Q: What chemical problem does this site on the bacterial MOSC domain-containing protein pose for a binder?

A: It mixes nonpolar side chains with hydroxyls and charges of both signs, spread over helices, strands and loops. A binder has to cover the greasy parts while leaving the polar groups either a partner or access to water.

Q: The target sequence is: MTTTIFKINVKPDTPGEVGLPKIPVEKVMISKWGLDGDYNRFRKQKKKNDADMAVMILSIDVLDALNNEGWPVKPGDLGENLTLSNIDYSIIKIGDRINIGEVSLEISLICDPCTNLNNLPYVGKEKSTSFIKTLMKRRGWYARVLKSGKISVGDSATLIQAQ

The starting design, an 89-residue helical minibinder, is: GLSELDEADLEWLTPEEREQVRQYARELEAFAERAERGEVTPEENQRVMIEYLDRFDELVERGGDPQSFLRLIVETYDIFQEAQRRRRQ

This is the structural model for those sequences.
């Protein structure tokens, strides 16, 4: 099965808002600072201009598992910019590349889903520990952008493993 | 550092349960220091955080609701995440 961009999610830079949830868009330009139109607090941190967290990536399998547990998470709810389908997390490692047309991403860091999810309406105070526990069993990836370009929902992505 | 426990959150607990929660808080502080030094793997962090979340849930089952203890657990997890970012840069 071909790895595919299932959703592209961004959070507009709105004064006073945190970076969650992100909302879907059909297409986006990616540069070394991440997705155009996406709020990223690392772009605000001038002394530590760190491109290694430019793009957050999550497999749709994580969202499916959470939905099967009764958590109605949607793409972007866990902070990911790219929700990918048909990707095997068990073989991904730091340094691997993901090519999407002319765009090239490099896996840089392991990313556990953010614990600042109290803003999601379905979590609430009474369910927060159960949600945190199941999130701690999941992971995503940060990537840096090696080559800029446009991507669209439905694009094929190719995983190239590092040696 | 972690935030301090709020003694008001502990008032309905028995004296033994209060001291147990204070002991958990001291354990979390020591663990967070290890995490800041890069001495904790992702697998160890996950296991330890789930253990403390289970301890929190046990207190809730007994009728408590020590939210400042939950805060310490979440803060410890966030300290680990920040330390991981710093080491990889």
């Amino acid at each position: 099965m071909t790895t595919t961009i299932f959703k592209i999610n961004v959070k507009p830079d709105t004064p006073g808002e945190v970076g969650l949830p992100k909302i879907p868009v059909e297409k986006v330009m990616i540069s070394k600072w991440g997705l155009d139109g996406d709020y990223n607090r690392f772009r605000k941190q001038k002394k530590k201009n760190d491109a290694d967290m430019a793009v957050m990536i999550l497999s749709i399998d994580v969202l499916d598992a959470l939905n099967n547990e009764g958590w109605p998470v949607k793409p972007g709810d866990l902070g990911e910019n790219l929700t990918l389908s048909n990707i095997d997390y068990s073989i991904i490692k730091i340094g691997d590349r993901i090519n999407i047309g002319e765009v090239s991403l490099e896996i840089s860091l392991i990313c556990d889903p953010c614990t600042n999810l109290n803003n999601l309406p379905y979590v609430g105070k009474e369910k927060s520990t159960s949600f945190i526990k199941t999130l701690m069993k999941r992971r995503g990836w940060y990537a840096r952008v090696l080559k800029s370009g446009k991507i669209s929902v439905g694009d094929s992505a190719t995983l190239i493993q590092a040696q | 550092g972690l935030s301090e426990l709020d003694e008001a959150d502990l008032e309905w607990l028995t004296p033994e349960e209060r001291e147990q929660v204070r002991q958990y808080a001291r354990e979390l502080e020591a663990f967070a220091e290890r995490a800041e030094r890069g001495e904790v793997t992702p697998e160890e962090n996950q296991r330890v955080m789930i253990e403390y979340l289970d301890r929190f849930d046990e207190l809730v089952e007994r009728g408590g609701d020590p939210q400042s203890f939950l805060r310490l657990i979440v803060e410890t997890y966030d300290i680990f995440q920040e330390a991981q970012r710093r080491r990889r840069q």

How are substitutions judged?

A: Every structure and outcome here is computed, with predictions standing in for measured affinities. Each step is compared with the incumbent, the best design up to that point.

Q: Should Arg85Trp go into an affinity-maturation round?

A: It is optional, as predicted binding seems unaffected, and the starting design stays. Arg85, on the binder's fourth helix, lies against target Met53 and near the like charge of target Arg41. Tryptophan keeps the methionine contact, removes that charge pairing and reaches target Tyr142. These contacts don't explain why no benefit follows.

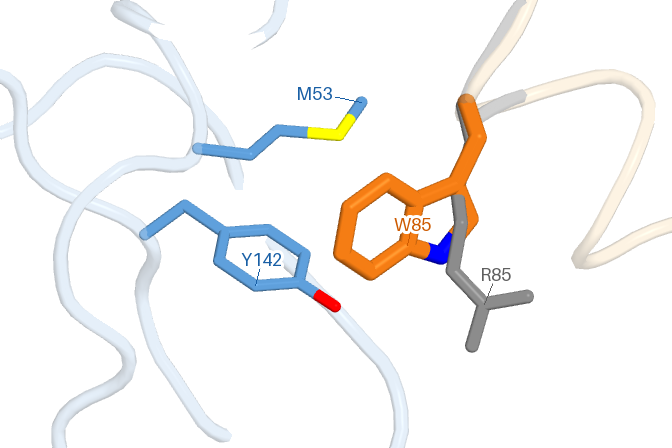
Arg85Trp near target Met53 and Tyr142, with the old binder laid onto the new pose, the old side chain gray, the new one orange and target residues blue. These views use one predicted model apiece and draw its polar contacts as dashes; the discussion ignores those that don't recur across predictions.

Q: Gain, loss or no change from Phe56Trp?

A: A predicted loss, so it is dropped. Phe56, on the binder's third helix, rests on target Thr129. With tryptophan, the binder cannot be placed reliably on the target. The larger ring may be too bulky for this spot.

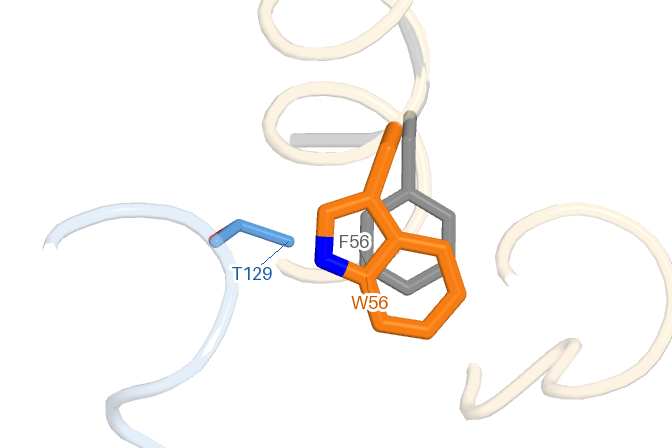
Phe56Trp beside target Thr129, with the variant laid onto the earlier design's pose.

Q: Could Met49Trp weaken the interaction with the target?

A: Yes, it is predicted to, and Met49 stays. This third-helix residue meets target Met136, a pairing of flexible, nonpolar side chains. Tryptophan leaves the binding arrangement uncertain, perhaps because a broad, rigid ring cannot mold itself to the target as methionine can.

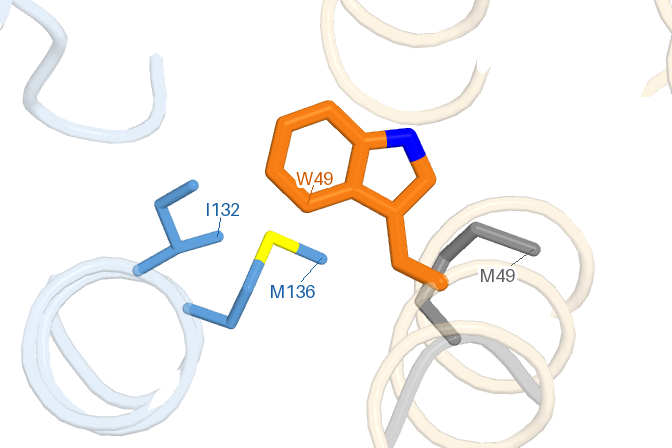
Met49Trp with target Ile132 and Met136.

Q: Any binding benefit from Tyr77Met?

A: Yes, a predicted benefit, and this becomes the incumbent. Tyr77, on the binder's fourth helix, hydrogen-bonds to target Asp112 and lies against it, as well as target Thr115 and Met136. Methionine gives up the hydrogen bond and settles against target Ile132 and Met136, while binder Leu53 loses touch with that same Met136. A pliable, nonpolar chain apparently suits this hydrophobic patch well enough to outweigh the losses.

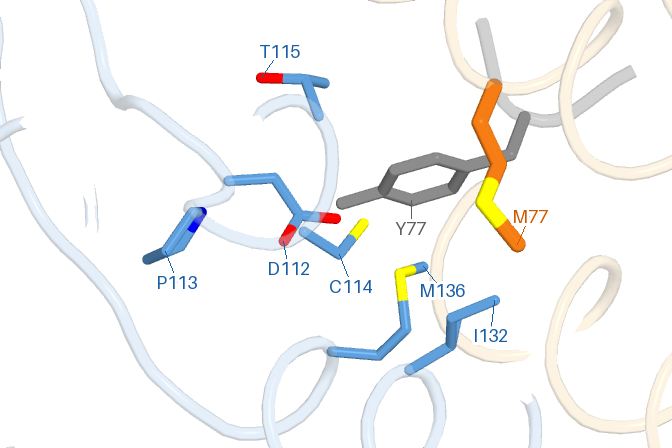
Tyr77Met among target Asp112, Thr115, Ile132 and Met136.

Q: Choose one label for Gln46Glu/Asp57Glu/Arg71Tyr: beneficial, detrimental or neutral.

A: Detrimental in the prediction, so the set is not kept. On the binder's third helix, position 46 still touches target Met136. Position 57 keeps its salt bridge to target Lys133, but its hydrogen bond to target Thr129 becomes a simple contact. Position 71, on the fourth helix, has no steady partner before or after. Binder Phe56 and Leu70 also lose contact with target Thr129. Loosening around that threonine may be the cost, though no single substitution can be blamed.

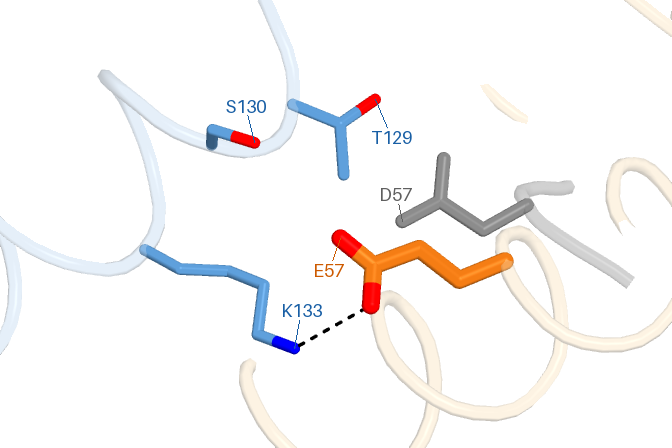
Asp57Glu with target Thr129, Ser130 and Lys133.

Q: Tell me what Leu53Met/Gln81Leu/Arg88Glu does to affinity for the target.

A: It lowers predicted affinity sharply, and the incumbent stands. Beforehand, Leu53 on the binder's third helix nestles against target Thr129, Ile132 and Lys133. On the fourth helix, Gln81 only grazes the region around target Asp112, and Arg88 forms a salt bridge with target Asp52 while sitting near target Arg144. The variant has no dependable placement. Disturbed packing at 53 or an acid facing target Asp52 could each contribute, but the three effects cannot be separated.

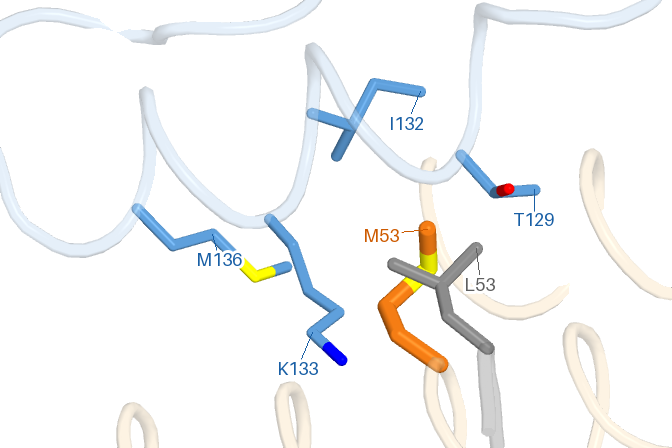
Leu53Met with target Thr129, Ile132, Lys133 and Met136.

Q: Does Arg62Phe belong in an affinity-maturation round?

A: No, it seems to undermine predicted binding and is left out. Neither side chain at this third-helix position holds a steady contact with the target. Elsewhere, binder Gln89 gains a hydrogen bond to target Asp50, so the contacts don't account for the decline.

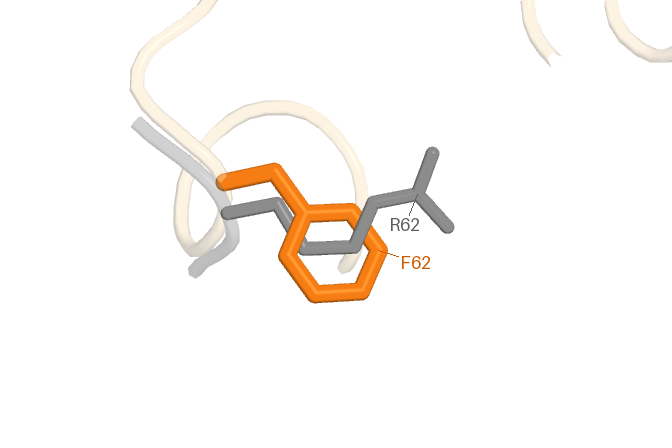
Arg62Phe, with no target residue close enough to be drawn.

Q: Gain, loss or no change from Tyr24Met/Phe56Asn/Asp57Glu?

A: A predicted gain, and all three join Met77 in the incumbent. Binder Asn56 hydrogen-bonds to target Thr129, where phenylalanine only rested against it. Binder Glu57 keeps the salt bridge to target Lys133 and hydrogen-bonds to target Ser130 in place of Thr129. Position 24, on the binder's second helix, has no steady target contact either way. Giving each of the two target hydroxyls a polar partner plausibly helps, but the credit belongs to the set.

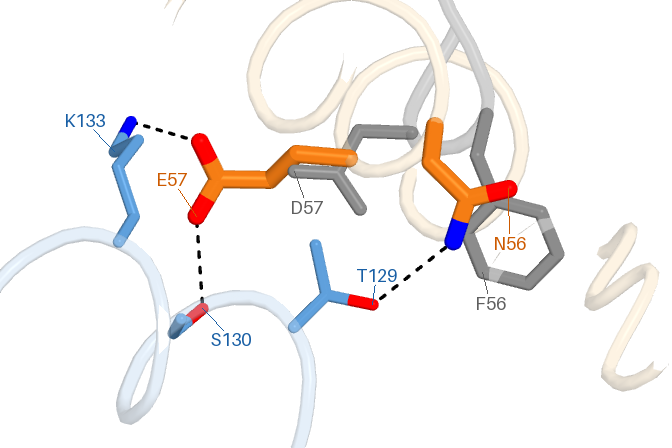
Asp57Glu and Phe56Asn with target Thr129, Ser130 and Lys133.

Q: Could Asn56Gln weaken the interaction?

A: Unlikely; modelled binding stays similar, and Asn56 remains. The longer glutamine touches target Thr129 without the hydrogen bond. That suggests the bond itself is dispensable, and that either amide fits here.

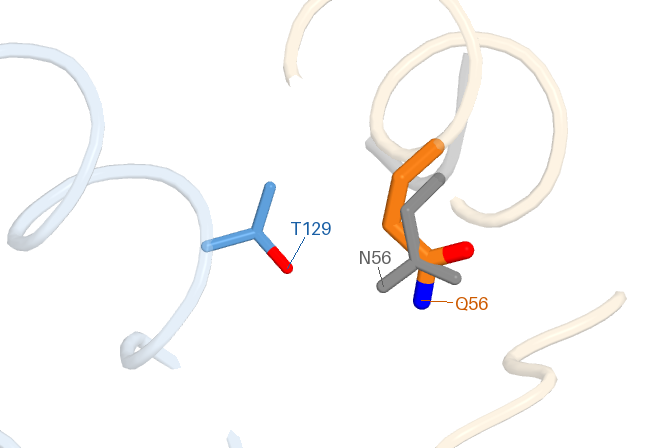
Asn56Gln beside target Thr129.

Q: Any binding benefit from Gln67Ile?

A: None. It is a predicted liability and is not kept. Both side chains, on the binder's fourth helix, lie against target Lys125. Binder Asp65 gains contact with that lysine, while binder Gln46 loses contact with target Met136. Glutamine may be the better neighbor for a charged residue because it has a polar tip, which isoleucine lacks.

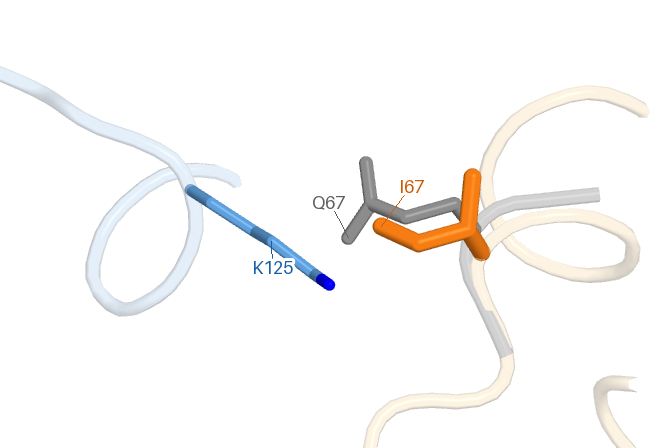
Gln67Ile beside target Lys125.

Q: Is Glu57Lys beneficial, detrimental or neutral?

A: Strongly detrimental, by prediction, so Glu57 stays. The hydrogen bond to target Ser130 and the salt bridge to target Lys133 both vanish, and the new lysine merely brushes target Thr129 and Ser130. The likely cause is a positive charge placed where the target's own lysine favors an acid.

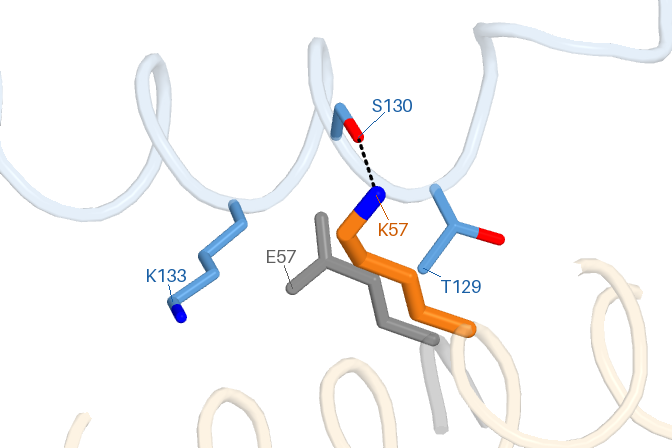
Glu57Lys with target Thr129, Ser130 and Lys133.

Q: What does Asp65Pro do to affinity?

A: It lowers the expected affinity, and the incumbent is unchanged. This residue sits in the loop between the binder's third and fourth helices and only skims target Lys125 in either form. Binder Gln81 gains contact with target Cys111, while binder Met77 loses target Ile132. Proline restricts the backbone, so it might shift how the following helix sits.

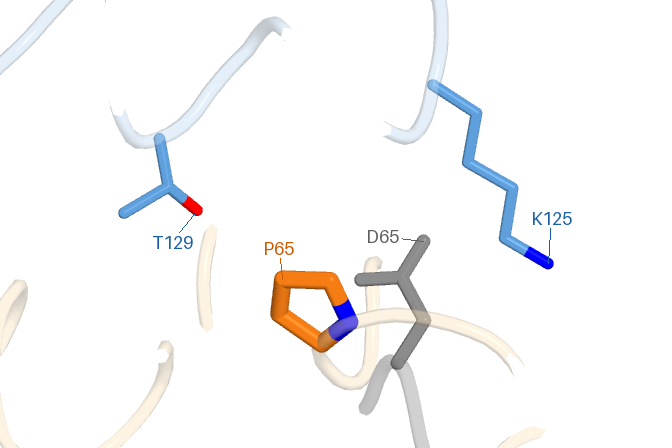
Asp65Pro with target Lys125 and Thr129.

Q: Should Met77Pro go into an affinity-maturation round?

A: No, it is predicted to undermine binding severely. In the incumbent, binder Met77 fits against target Pro113, Ile132 and Met136, whereas no trustworthy complex emerges with proline. Proline lacks both methionine's reach and the backbone hydrogen a helix relies on, so it probably uncovers the patch and distorts the fourth helix.

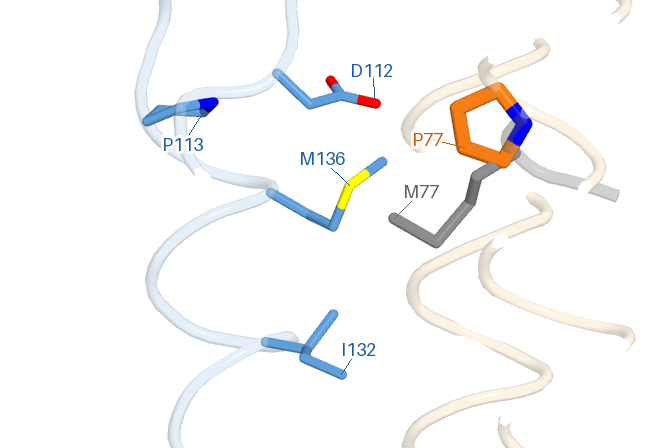
Met77Pro with target Asp112, Pro113, Ile132 and Met136.

Q: Gain, loss or no change from Leu53Thr?

A: A large predicted loss, so Leu53 stays. Leucine covers target Thr129, Ile132 and Lys133, and with threonine the binder's position becomes uncertain. Threonine is shorter, more polar and less comfortable in a helix, and it presumably cannot supply the same nonpolar packing.

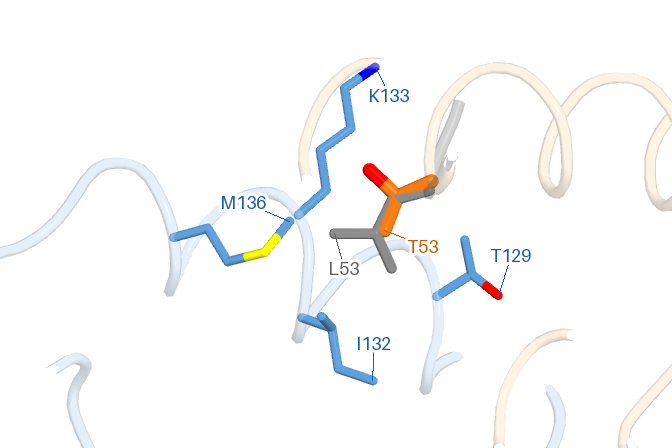
Leu53Thr with target Thr129, Ile132, Lys133 and Met136.

Q: Could Arg71Tyr on its own weaken the interaction?

A: Unlikely; it is predicted to strengthen it greatly, and it enters the incumbent. Binder Arg71 has no steady partner, whereas tyrosine lies against target Thr115. Elsewhere, binder Gln46 gains a hydrogen bond to target Arg139, binder Gln81 reaches target Leu109, and binder Met77 trades target Ile132 for Asp112. Binder Arg85 stops packing against target Asp50, and binder Arg88 is no longer near the like charge of target Arg144.

The ring may provide a foothold that reseats the binder. The same substitution makes no steady contact within Gln46Glu/Asp57Glu/Arg71Tyr, so its value seems to depend on the surrounding sequence, and a losing set can contain a useful member.

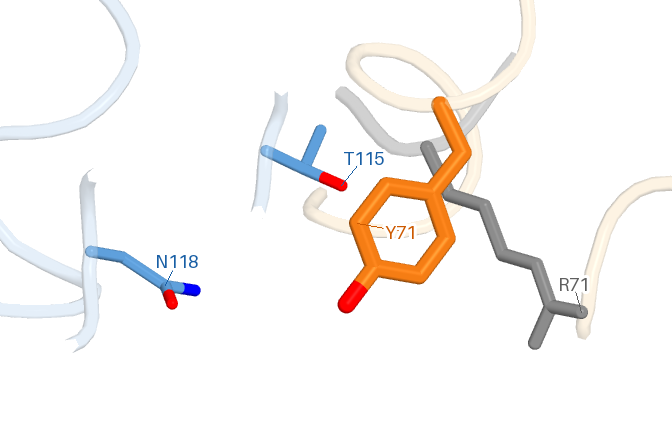
Arg71Tyr with target Thr115 and Asn118.

Q: Any binding benefit from Glu57Trp?

A: None. It is a major predicted liability and is discarded. Glutamate links the binder to target Ser130 and Lys133, while the tryptophan variant finds no convincing fit. Together with the lysine result, this points to a need for an acid here, though bulk may add to the harm.

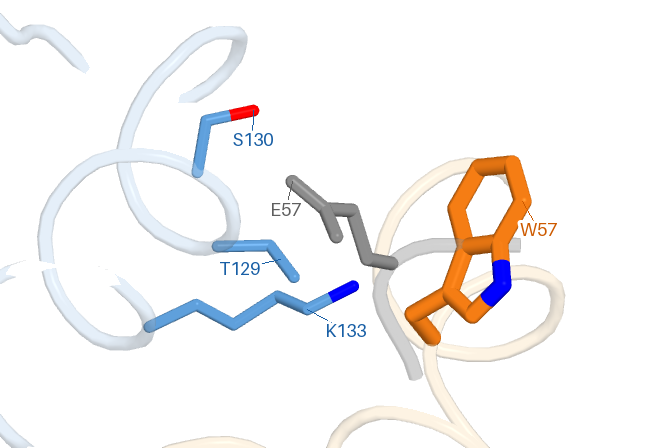
Glu57Trp with target Thr129, Ser130 and Lys133.

Q: Which design is best overall?

A: The one carrying Tyr24Met/Phe56Asn/Asp57Glu/Arg71Tyr/Tyr77Met. It is predicted to bind far better than the start, and its interface is modelled with confidence.

Its sequence is: GLSELDEADLEWLTPEEREQVRQMARELEAFAERAERGEVTPEENQRVMIEYLDRNEELVERGGDPQSFLYLIVETMDIFQEAQRRRRQ

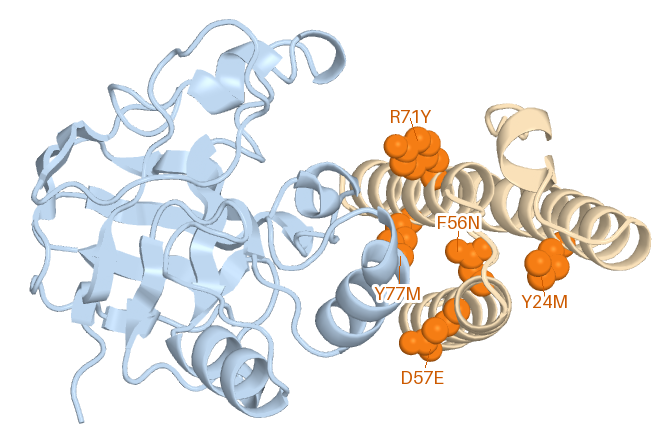
The whole final complex, with the target pale blue, the binder pale orange and the side chains that differ from the start as orange spheres.

Q: What does this target want from a binder?

A: The predictions favor a nonpolar center on the binder's third and fourth helices, with Met49 and Met77 against target Met136 and Leu53 against target Ile132 and Lys133. Beside it, they favor tyrosine at 71 against target Thr115, an acid at 57 facing target Lys133, either amide at 56 by target Thr129, and glutamine at 67 by target Lys125. The final model also has salt bridges from binder Asp54 to target Lys133, binder Glu82 to target Lys47, and binder Arg85 to target Asp50 and Asp52, though no step isolates their worth.

The predictions argue against tryptophan at binder positions 49, 56 or 57, lysine at 57, threonine at 53, isoleucine at 67, phenylalanine at 62, and proline at 65 or 77. Among single substitutions, the heaviest penalties come from losing the acid at 57, swapping Leu53 for a short polar residue, and putting proline into the helix at 77.